Nanobody variants against a Bacteroidota lumazine synthase

The site on 6,7-dimethyl-8-ribityllumazine synthase from Bacteroidota posed a problem of mixed chemistry. Its helices and strands displayed aromatic and aliphatic side chains among many charged ones, mostly acidic. A binder had to cover the nonpolar patches while compensating the polar groups for the water it displaced. All structures and effects described here were predicted by a model, and none was measured in an experiment.

Target sequence: MSTTDLSHYDPSQVPSGEKKKVTIIVSEWNSDITFALRDGAVKTLREFGVREDDIVVRYVPGSFELLYATAKTLQFGNCDAIIVLGSIIRGETPHFDYISESVMVNLGNLNTHTKQLSGSTYVPIINGVLTTNDKQQALDRAGGKLGNKGVEAAVTALKMLRF

Starting nanobody (VHH, 121 residues): EVQLLESGGGEVQPGGSLRLSCAASGFTFSNYEMSWYRQAPGKQREWVSTILVNGNLFYAESVKGRFTISRDNAKNTLYLQMSSLRAEDTAVYYCAALGSSPRRGGSRYYWGQGTLVTVKP

The two are predicted to dock like this:
Amino acid sequence: MSTTDLSHYDPSQVPSGEKKKVTIIVSEWNSDITFALRDGAVKTLREFGVREDDIVVRYVPGSFELLYATAKTLQFGNCDAIIVLGSIIRGETPHFDYISESVMVNLGNLNTHTKQLSGSTYVPIINGVLTTNDKQQALDRAGGKLGNKGVEAAVTALKMLRF
Amino acid sequence: EVQLLESGGGEVQPGGSLRLSCAASGFTFSNYEMSWYRQAPGKQREWVSTILVNGNLFYAESVKGRFTISRDNAKNTLYLQMSSLRAEDTAVYYCAALGSSPRRGGSRYYWGQGTLVTVKP
């Protein structure tokens, strides 16, 4: 199965983000990838009516720290959805498989417990963490030939805000 | 009213140097991350470098070791020192500001009008 363009979507199927607040948590590691993901996500949220003042961007050093920031945002953040952006590339860490699995499994666990962690309501967590075999594969998905995972994540967030 | 005004662009020979400046007004400069982007003719806008509020610096791989980003919060000015310039550095360079403030609400994203850098053979 192949993905032809992460930035391709039917605009008529994307709900308005009017009056919604979105927090984007960005890993600083591999910033030429993750900042491109962030730019795609911010642009897309604004295109669909999320006010500039309702988009909050936070930074963490690396992909593992996304877990802490997500949990803290659930507890103390005042947002309707959380987008998590990172890039984990095989060969940058001797434990690529362990880090990638740990981040993905634990984001999933947080996402099924958002009401308990927030204390009030469900807050969808949108996974925009790239896990790739090399840097070119990540660049291809950060605005390159396969589109932008940050755009896809923003569209997903807007759809999940209706759920 | 927020303004970002780039300057310092011009024509330079390969291997040369230029220093770009971005004068900022209309917002609390020290609360904003500042970035440089560039757009070559017929190409998409490309991220070049960022300086975060905490002072952390980030560079695109294509410019590491050749470009230095800095800011002067007292003068509300962002800088890009470019050296060892190459033909592929030819582009319009844009200053950008992104701030996040819970008190005022979310992120504010501002762009300058750009300054042209041409590297000639």

Residues were numbered sequentially along each chain, without an antibody numbering scheme. In the starting model, the binder's Trp47, Thr50 and Phe58 gathered around target Phe35, and its Leu52 rested on target Tyr59. The binder's Glu33 and Leu98 met target Arg38, while its Tyr37 and Tyr109 hydrogen-bonded to target Asp39. The CDR3 loop ran along the target backbone from Glu52 to Ile55. This design was the first running best, and each mutant was built on the running best and compared with it.

The first mutant combined F58T in CDR2 with G106F in CDR3, and computed binding went down sharply. Binder Phe58 had covered target Glu28, Ser31 and Phe35, and binder Gly106 had shared a backbone hydrogen bond with target Asp53. The mutant could not be placed reliably on the target. Removing a ring at one position or crowding the loop at the other could each have been responsible.

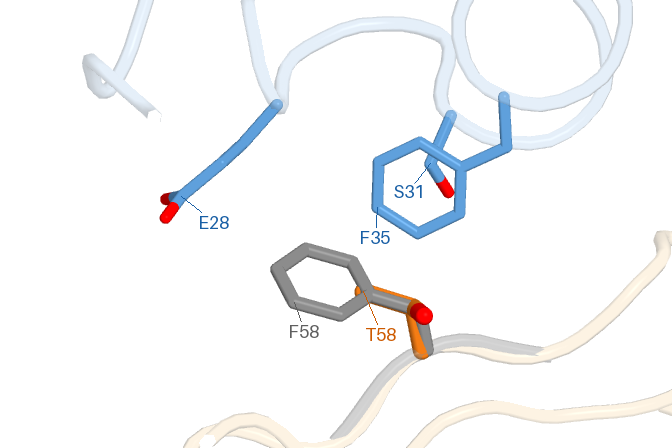
F58T laid onto the earlier design's pose, with the old side chain gray, the new one orange, and target Glu28, Ser31 and Phe35 blue. Each close-up shows one of several predicted models, with close polar atoms joined by dashes; a bond that most other predictions lack is treated as absent in the text.

With F58H and S107I, computed binding went up. Binder His58 kept the contacts of the phenylalanine ring and added hydrogen bonds to target Glu28 and Ser31. In CDR3, Ile107 lost the serine's side-chain hydrogen bond to the backbone of target Ile55, but preserved the main-chain pairing and settled against target Val42, Ile55 and Val57. Target Glu28 also gained a contact with binder Leu52 and a hydrogen bond with binder Asn56. Both the polar ring and the added nonpolar surface were plausible contributors, and both mutations entered the running best.

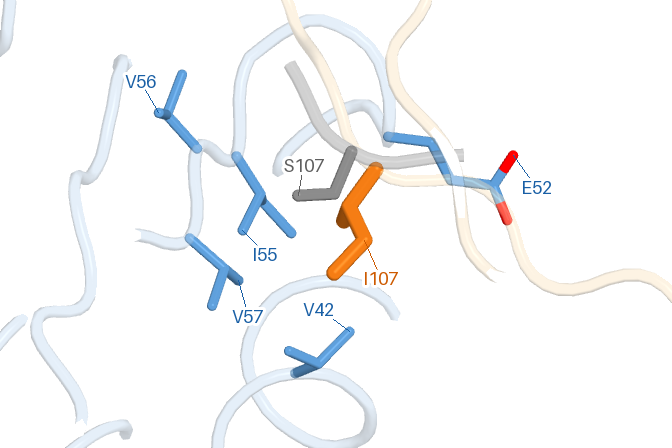
S107I beside target Val42, Glu52, Ile55, Val56 and Val57.

T50I, in CDR2, sent computed binding far down. Threonine and isoleucine both lay against target Phe35, and elsewhere a contact with target Glu52 merely passed from binder Arg108 to Ile107. These small shifts did not explain so large a loss.

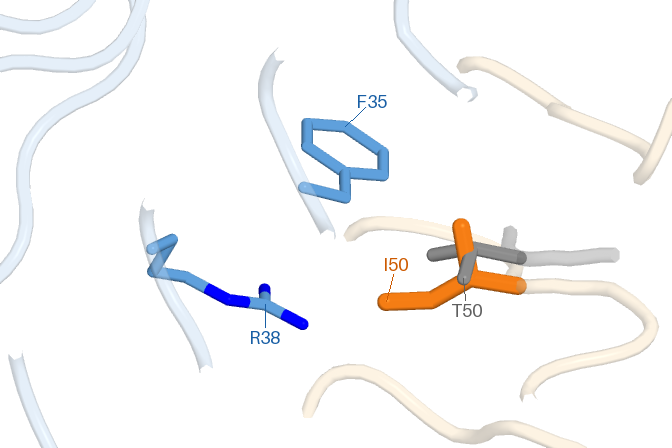
T50I with target Phe35 and Arg38.

After L52I, also in CDR2, computed binding went down. The binder's leucine had touched target Glu28 and Tyr59, and isoleucine kept both while also reaching Phe35. The contacts alone therefore gave no reason for the decline. Branching closer to the backbone may have suited this space less well.

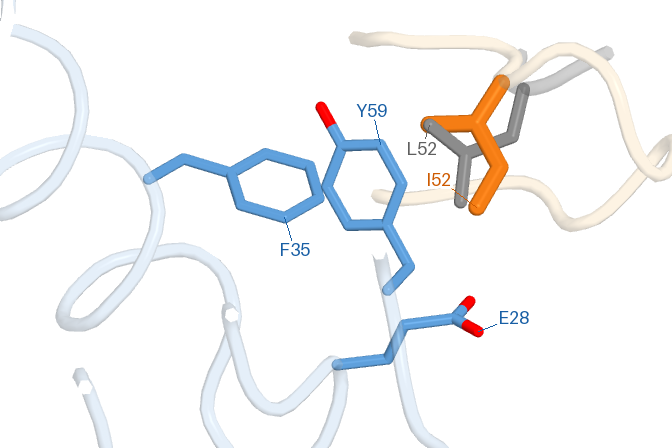
L52I among target Glu28, Phe35 and Tyr59.

Pairing E33Y in CDR1 with G105F in CDR3 brought computed binding down steeply. Binder Glu33 had formed a salt bridge with target Arg38 and a hydrogen bond with Tyr59, whereas binder Gly105 had only grazed target Val56. No dependable complex emerged for the mutant. Loss of the charge pair was a likely cause, although the new bulk in CDR3 could also have interfered.

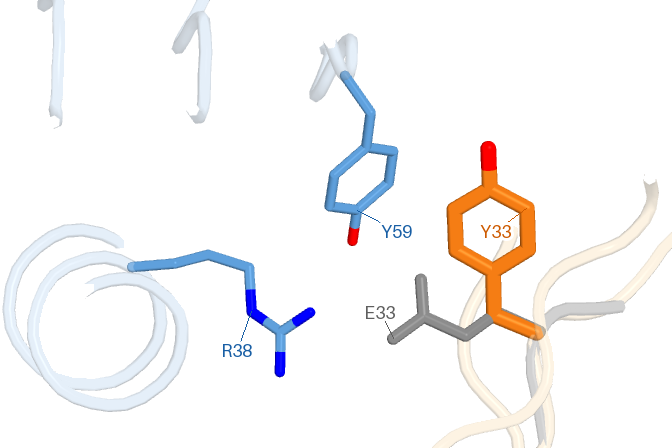
E33Y laid onto the earlier design's pose, with target Arg38 and Tyr59.

I107T was made alone, and computed binding went up. The binder's threonine retained isoleucine's contacts with target Val42, Ile55 and Val57, along with the backbone pairing to Glu52 and Ile55. It also restored the hydrogen bond that serine had made to the target Ile55 backbone. With both a methyl and a hydroxyl, threonine appeared suited to a strand edge where nonpolar side chains flanked an available backbone group. This mutant became the running best.

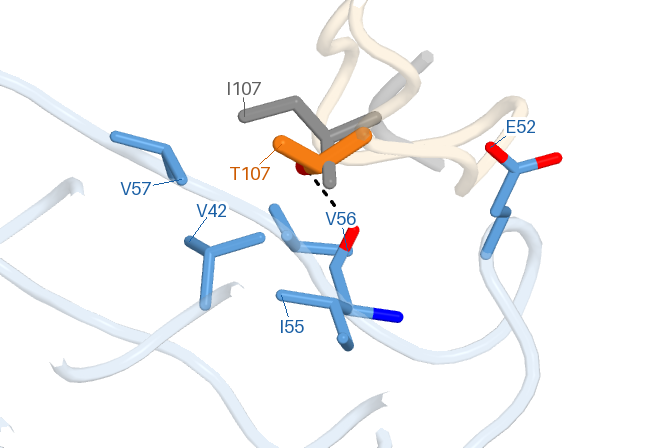
I107T against target Val42, Glu52, Ile55, Val56 and Val57.

L52A drove computed binding a long way down. In the running best, binder Leu52 spanned target Glu28, Phe35 and Tyr59, but with alanine the model found no convincing binding arrangement. A lone methyl was probably too short to fill the space beside the aromatic rings.

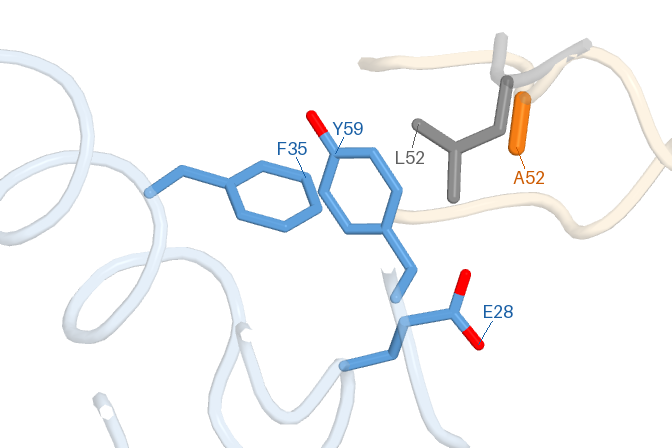
L52A with target Glu28, Phe35 and Tyr59.

For L52Q together with R103N, computed binding also went far down. Binder Gln52 hydrogen-bonded to target Glu28 but gave up leucine's packing, and binder Asn56 and His58 lost their own hydrogen bonds to that glutamate. New contacts from binder Tyr37 to target Asp39 and from binder Thr107 to the target Val57 backbone did not compensate. CDR3 position 103 had no lasting contact before or after, which pointed to the glutamine as the likelier cause without isolating it.

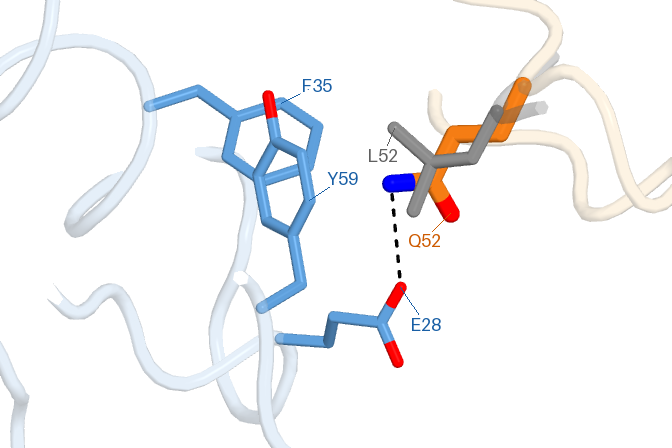
L52Q near target Glu28, Phe35 and Tyr59.

The CDR3 mutations G106L and R108N together moved computed binding down. Binder Gly106 had bonded to the backbone of target Asp53. Binder Arg108, paired with that aspartate at the start, had by this stage formed a salt bridge with target Glu52. Both replacements only skimmed the surface, and binder Thr107 lost its backbone bond to target Glu52. The loop seemed to have loosened, despite a new hydrogen bond from binder Tyr109 to target Arg38.

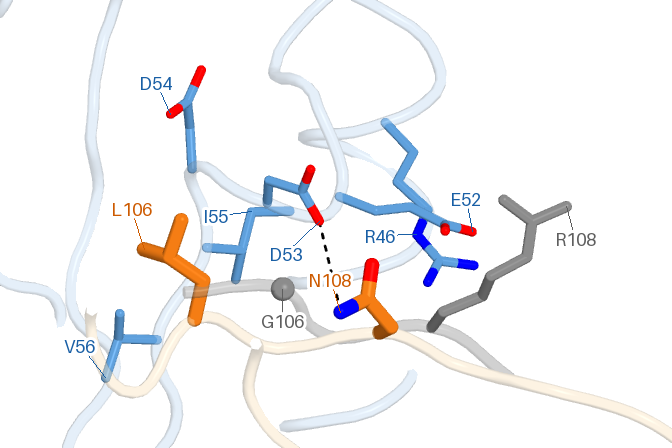
G106L and R108N with target Arg46, Glu52, Asp53, Asp54, Ile55 and Val56.

With L52V, computed binding went down heavily. Of leucine's target partners, Glu28, Phe35 and Tyr59, valine reached only Tyr59, and binder Asn56 no longer rested against target Glu28. Valine shared isoleucine's early branching but was a carbon smaller, so reduced reach plausibly explained its larger loss.

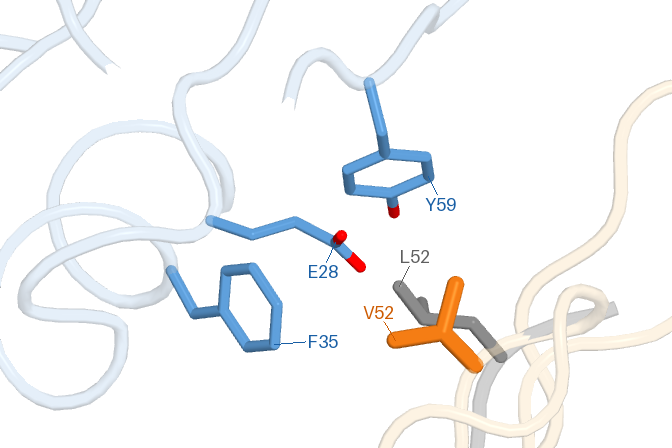
L52V beside target Glu28, Phe35 and Tyr59.

Y109I, in CDR3, took computed binding sharply down. Binder Tyr109 had hydrogen-bonded to target Asp39 while lying across Asp39 and Val42. Isoleucine made only glancing contact with target Val42 and Glu52, presumably because it lacked the ring's reach and the hydroxyl. Binder Leu52 and Asn56 also lost packing against target Phe35 and Glu28, respectively, although binder Thr107 gained a hydrogen bond to the target Val57 backbone.

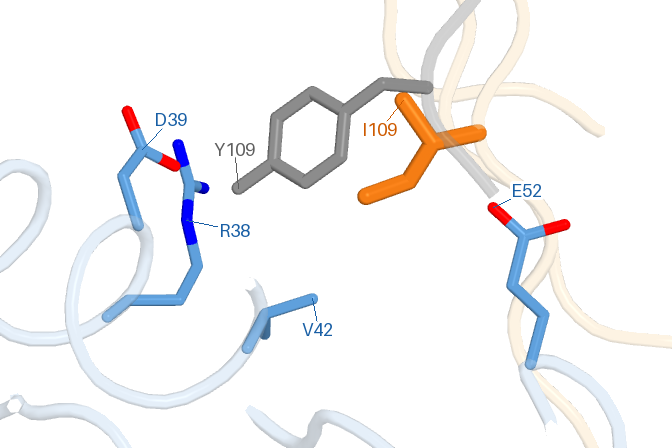
Y109I with target Arg38, Asp39, Val42 and Glu52.

At the same position, Y109M brought computed binding down, though less severely. Methionine lost tyrosine's hold on target Asp39 and Val42 and only brushed Arg46 and Glu52, and the same CDR2 contacts disappeared. Binder Arg104 gained a salt bridge with target Asp53 but also approached the positively charged target Arg51. That bridge or methionine's flexibility may have softened the loss.

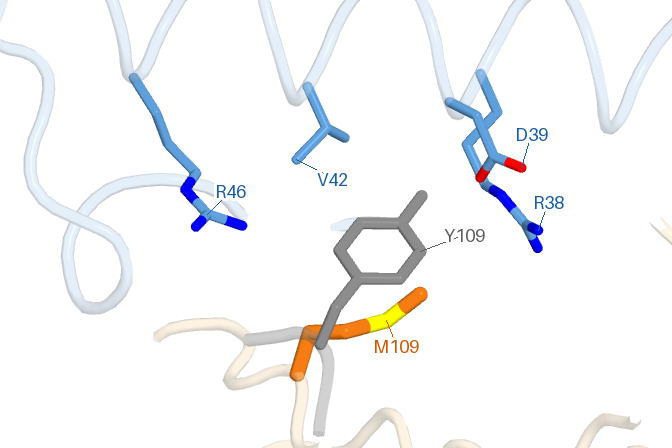
Y109M with target Arg38, Asp39, Val42 and Arg46.

When E33W was combined with H58N, computed binding went far down. The mutations removed the binder carboxylate that had engaged target Arg38 and Tyr59, and the ring that had fitted against target Glu28, Ser31 and Phe35. The resulting complex was too uncertain to show new contacts, and the loss could not be divided between the mutations.

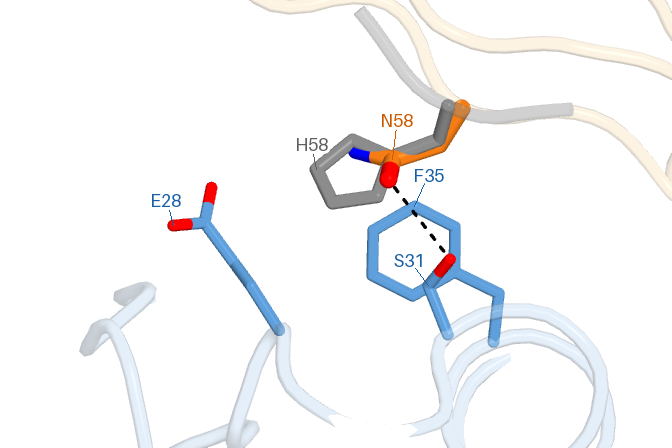
H58N near target Glu28, Ser31 and Phe35.

R108D reversed a charge in CDR3, and computed binding went down by a wide margin. Binder Arg108 had lain against target Glu52 in a salt bridge, whereas aspartate put a negative charge close to that carboxylate. Neighbouring binder Tyr109 also lost contact with target Val42. Repulsion in place of attraction was the simplest interpretation.

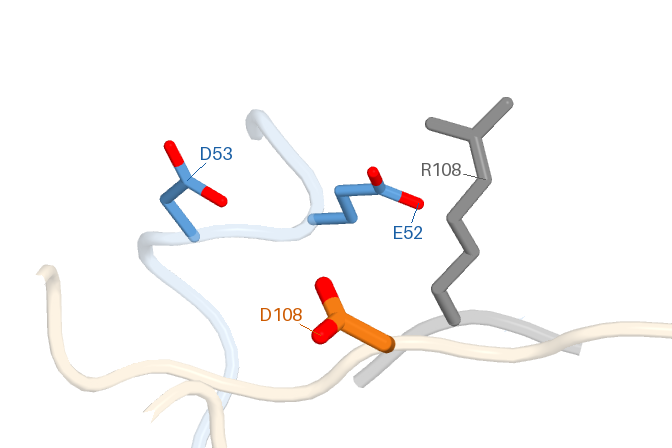
R108D beside target Glu52 and Asp53.

In the mutant carrying L52H and G106R, computed binding went down steeply. Binder Leu52 had covered target Glu28, Phe35 and Tyr59, and binder Gly106 had paired with the target Asp53 backbone. The mutant had no trustworthy placement. A polar ring may have replaced leucine poorly, or the loop may have needed glycine's small size and backbone freedom, even with acidic target residues near the arginine.

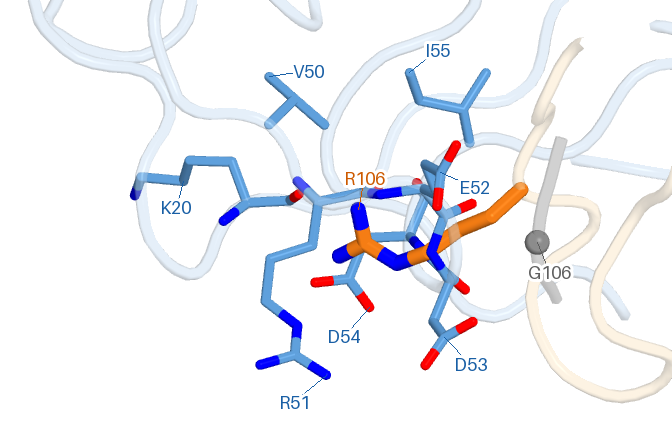
G106R laid onto the earlier design's pose, with target Lys20, Val50, Arg51, Glu52, Asp53, Asp54 and Ile55.

S100T added a methyl group in CDR3, and computed binding went up. Binder Ser100 had hydrogen-bonded to the backbone of target Val57. Threonine instead bonded to it main chain to main chain and also nestled against the valine. Its extra carbon and its preference for extended backbone shapes could both have helped alongside a target strand. The mutation was carried into the running best.

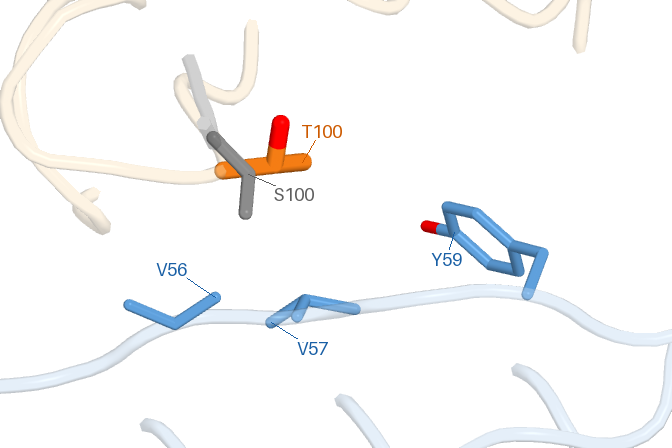
S100T along target Val56, Val57 and Tyr59.

With E33S alone, computed binding went far down. Binder Glu33 had linked target Arg38 and Tyr59, and the serine mutant could not be positioned with confidence. A short, neutral side chain could not reproduce the salt bridge. This single mutation suggested that losing the glutamate could have sufficed to explain the earlier declines involving tyrosine and tryptophan at this position.

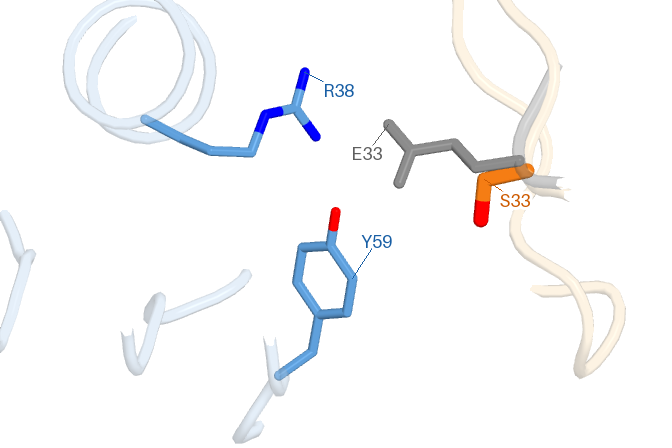
E33S laid onto the earlier design's pose, with target Arg38 and Tyr59.

The best design overall differed from the start by F58H, S100T and S107T, the last reached by way of isoleucine. Its computed binding was far above that of the starting nanobody, and its interface was predicted with confidence.

Final sequence: EVQLLESGGGEVQPGGSLRLSCAASGFTFSNYEMSWYRQAPGKQREWVSTILVNGNLHYAESVKGRFTISRDNAKNTLYLQMSSLRAEDTAVYYCAALGTSPRRGGTRYYWGQGTLVTVKP

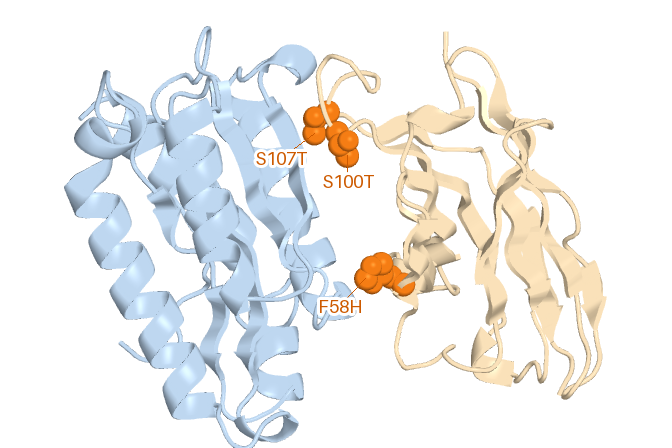
The whole final complex, with the target pale blue, the binder pale orange, and side chains that differ from the start as orange spheres.

On the CDR1 and CDR2 side, the predictions favored a glutamate at binder position 33 to meet target Arg38 and Tyr59, and a leucine at 52 to span target Glu28, Phe35 and Tyr59. Threonine was preferred to isoleucine at 50, for reasons the contacts left unclear. Histidine at 58 offered a ring for target Phe35 and hydrogen bonds for Glu28 and Ser31, although its benefit was never isolated.

In CDR3, the predictions favored threonines at binder positions 100 and 107, which combined backbone hydrogen bonding with nonpolar contact along the target strand. They also favored arginine at 108 opposite target Glu52, and tyrosine at 109 across target Asp39 and Val42. Glycine remained the safest choice at 106, though it was only ever replaced alongside another mutation. For predicted binding, the changes to avoid were removing the acid at 33, shortening or reshaping the leucine at 52, placing an acid at 108, and trading the tyrosine at 109 for a nonaromatic hydrophobic side chain.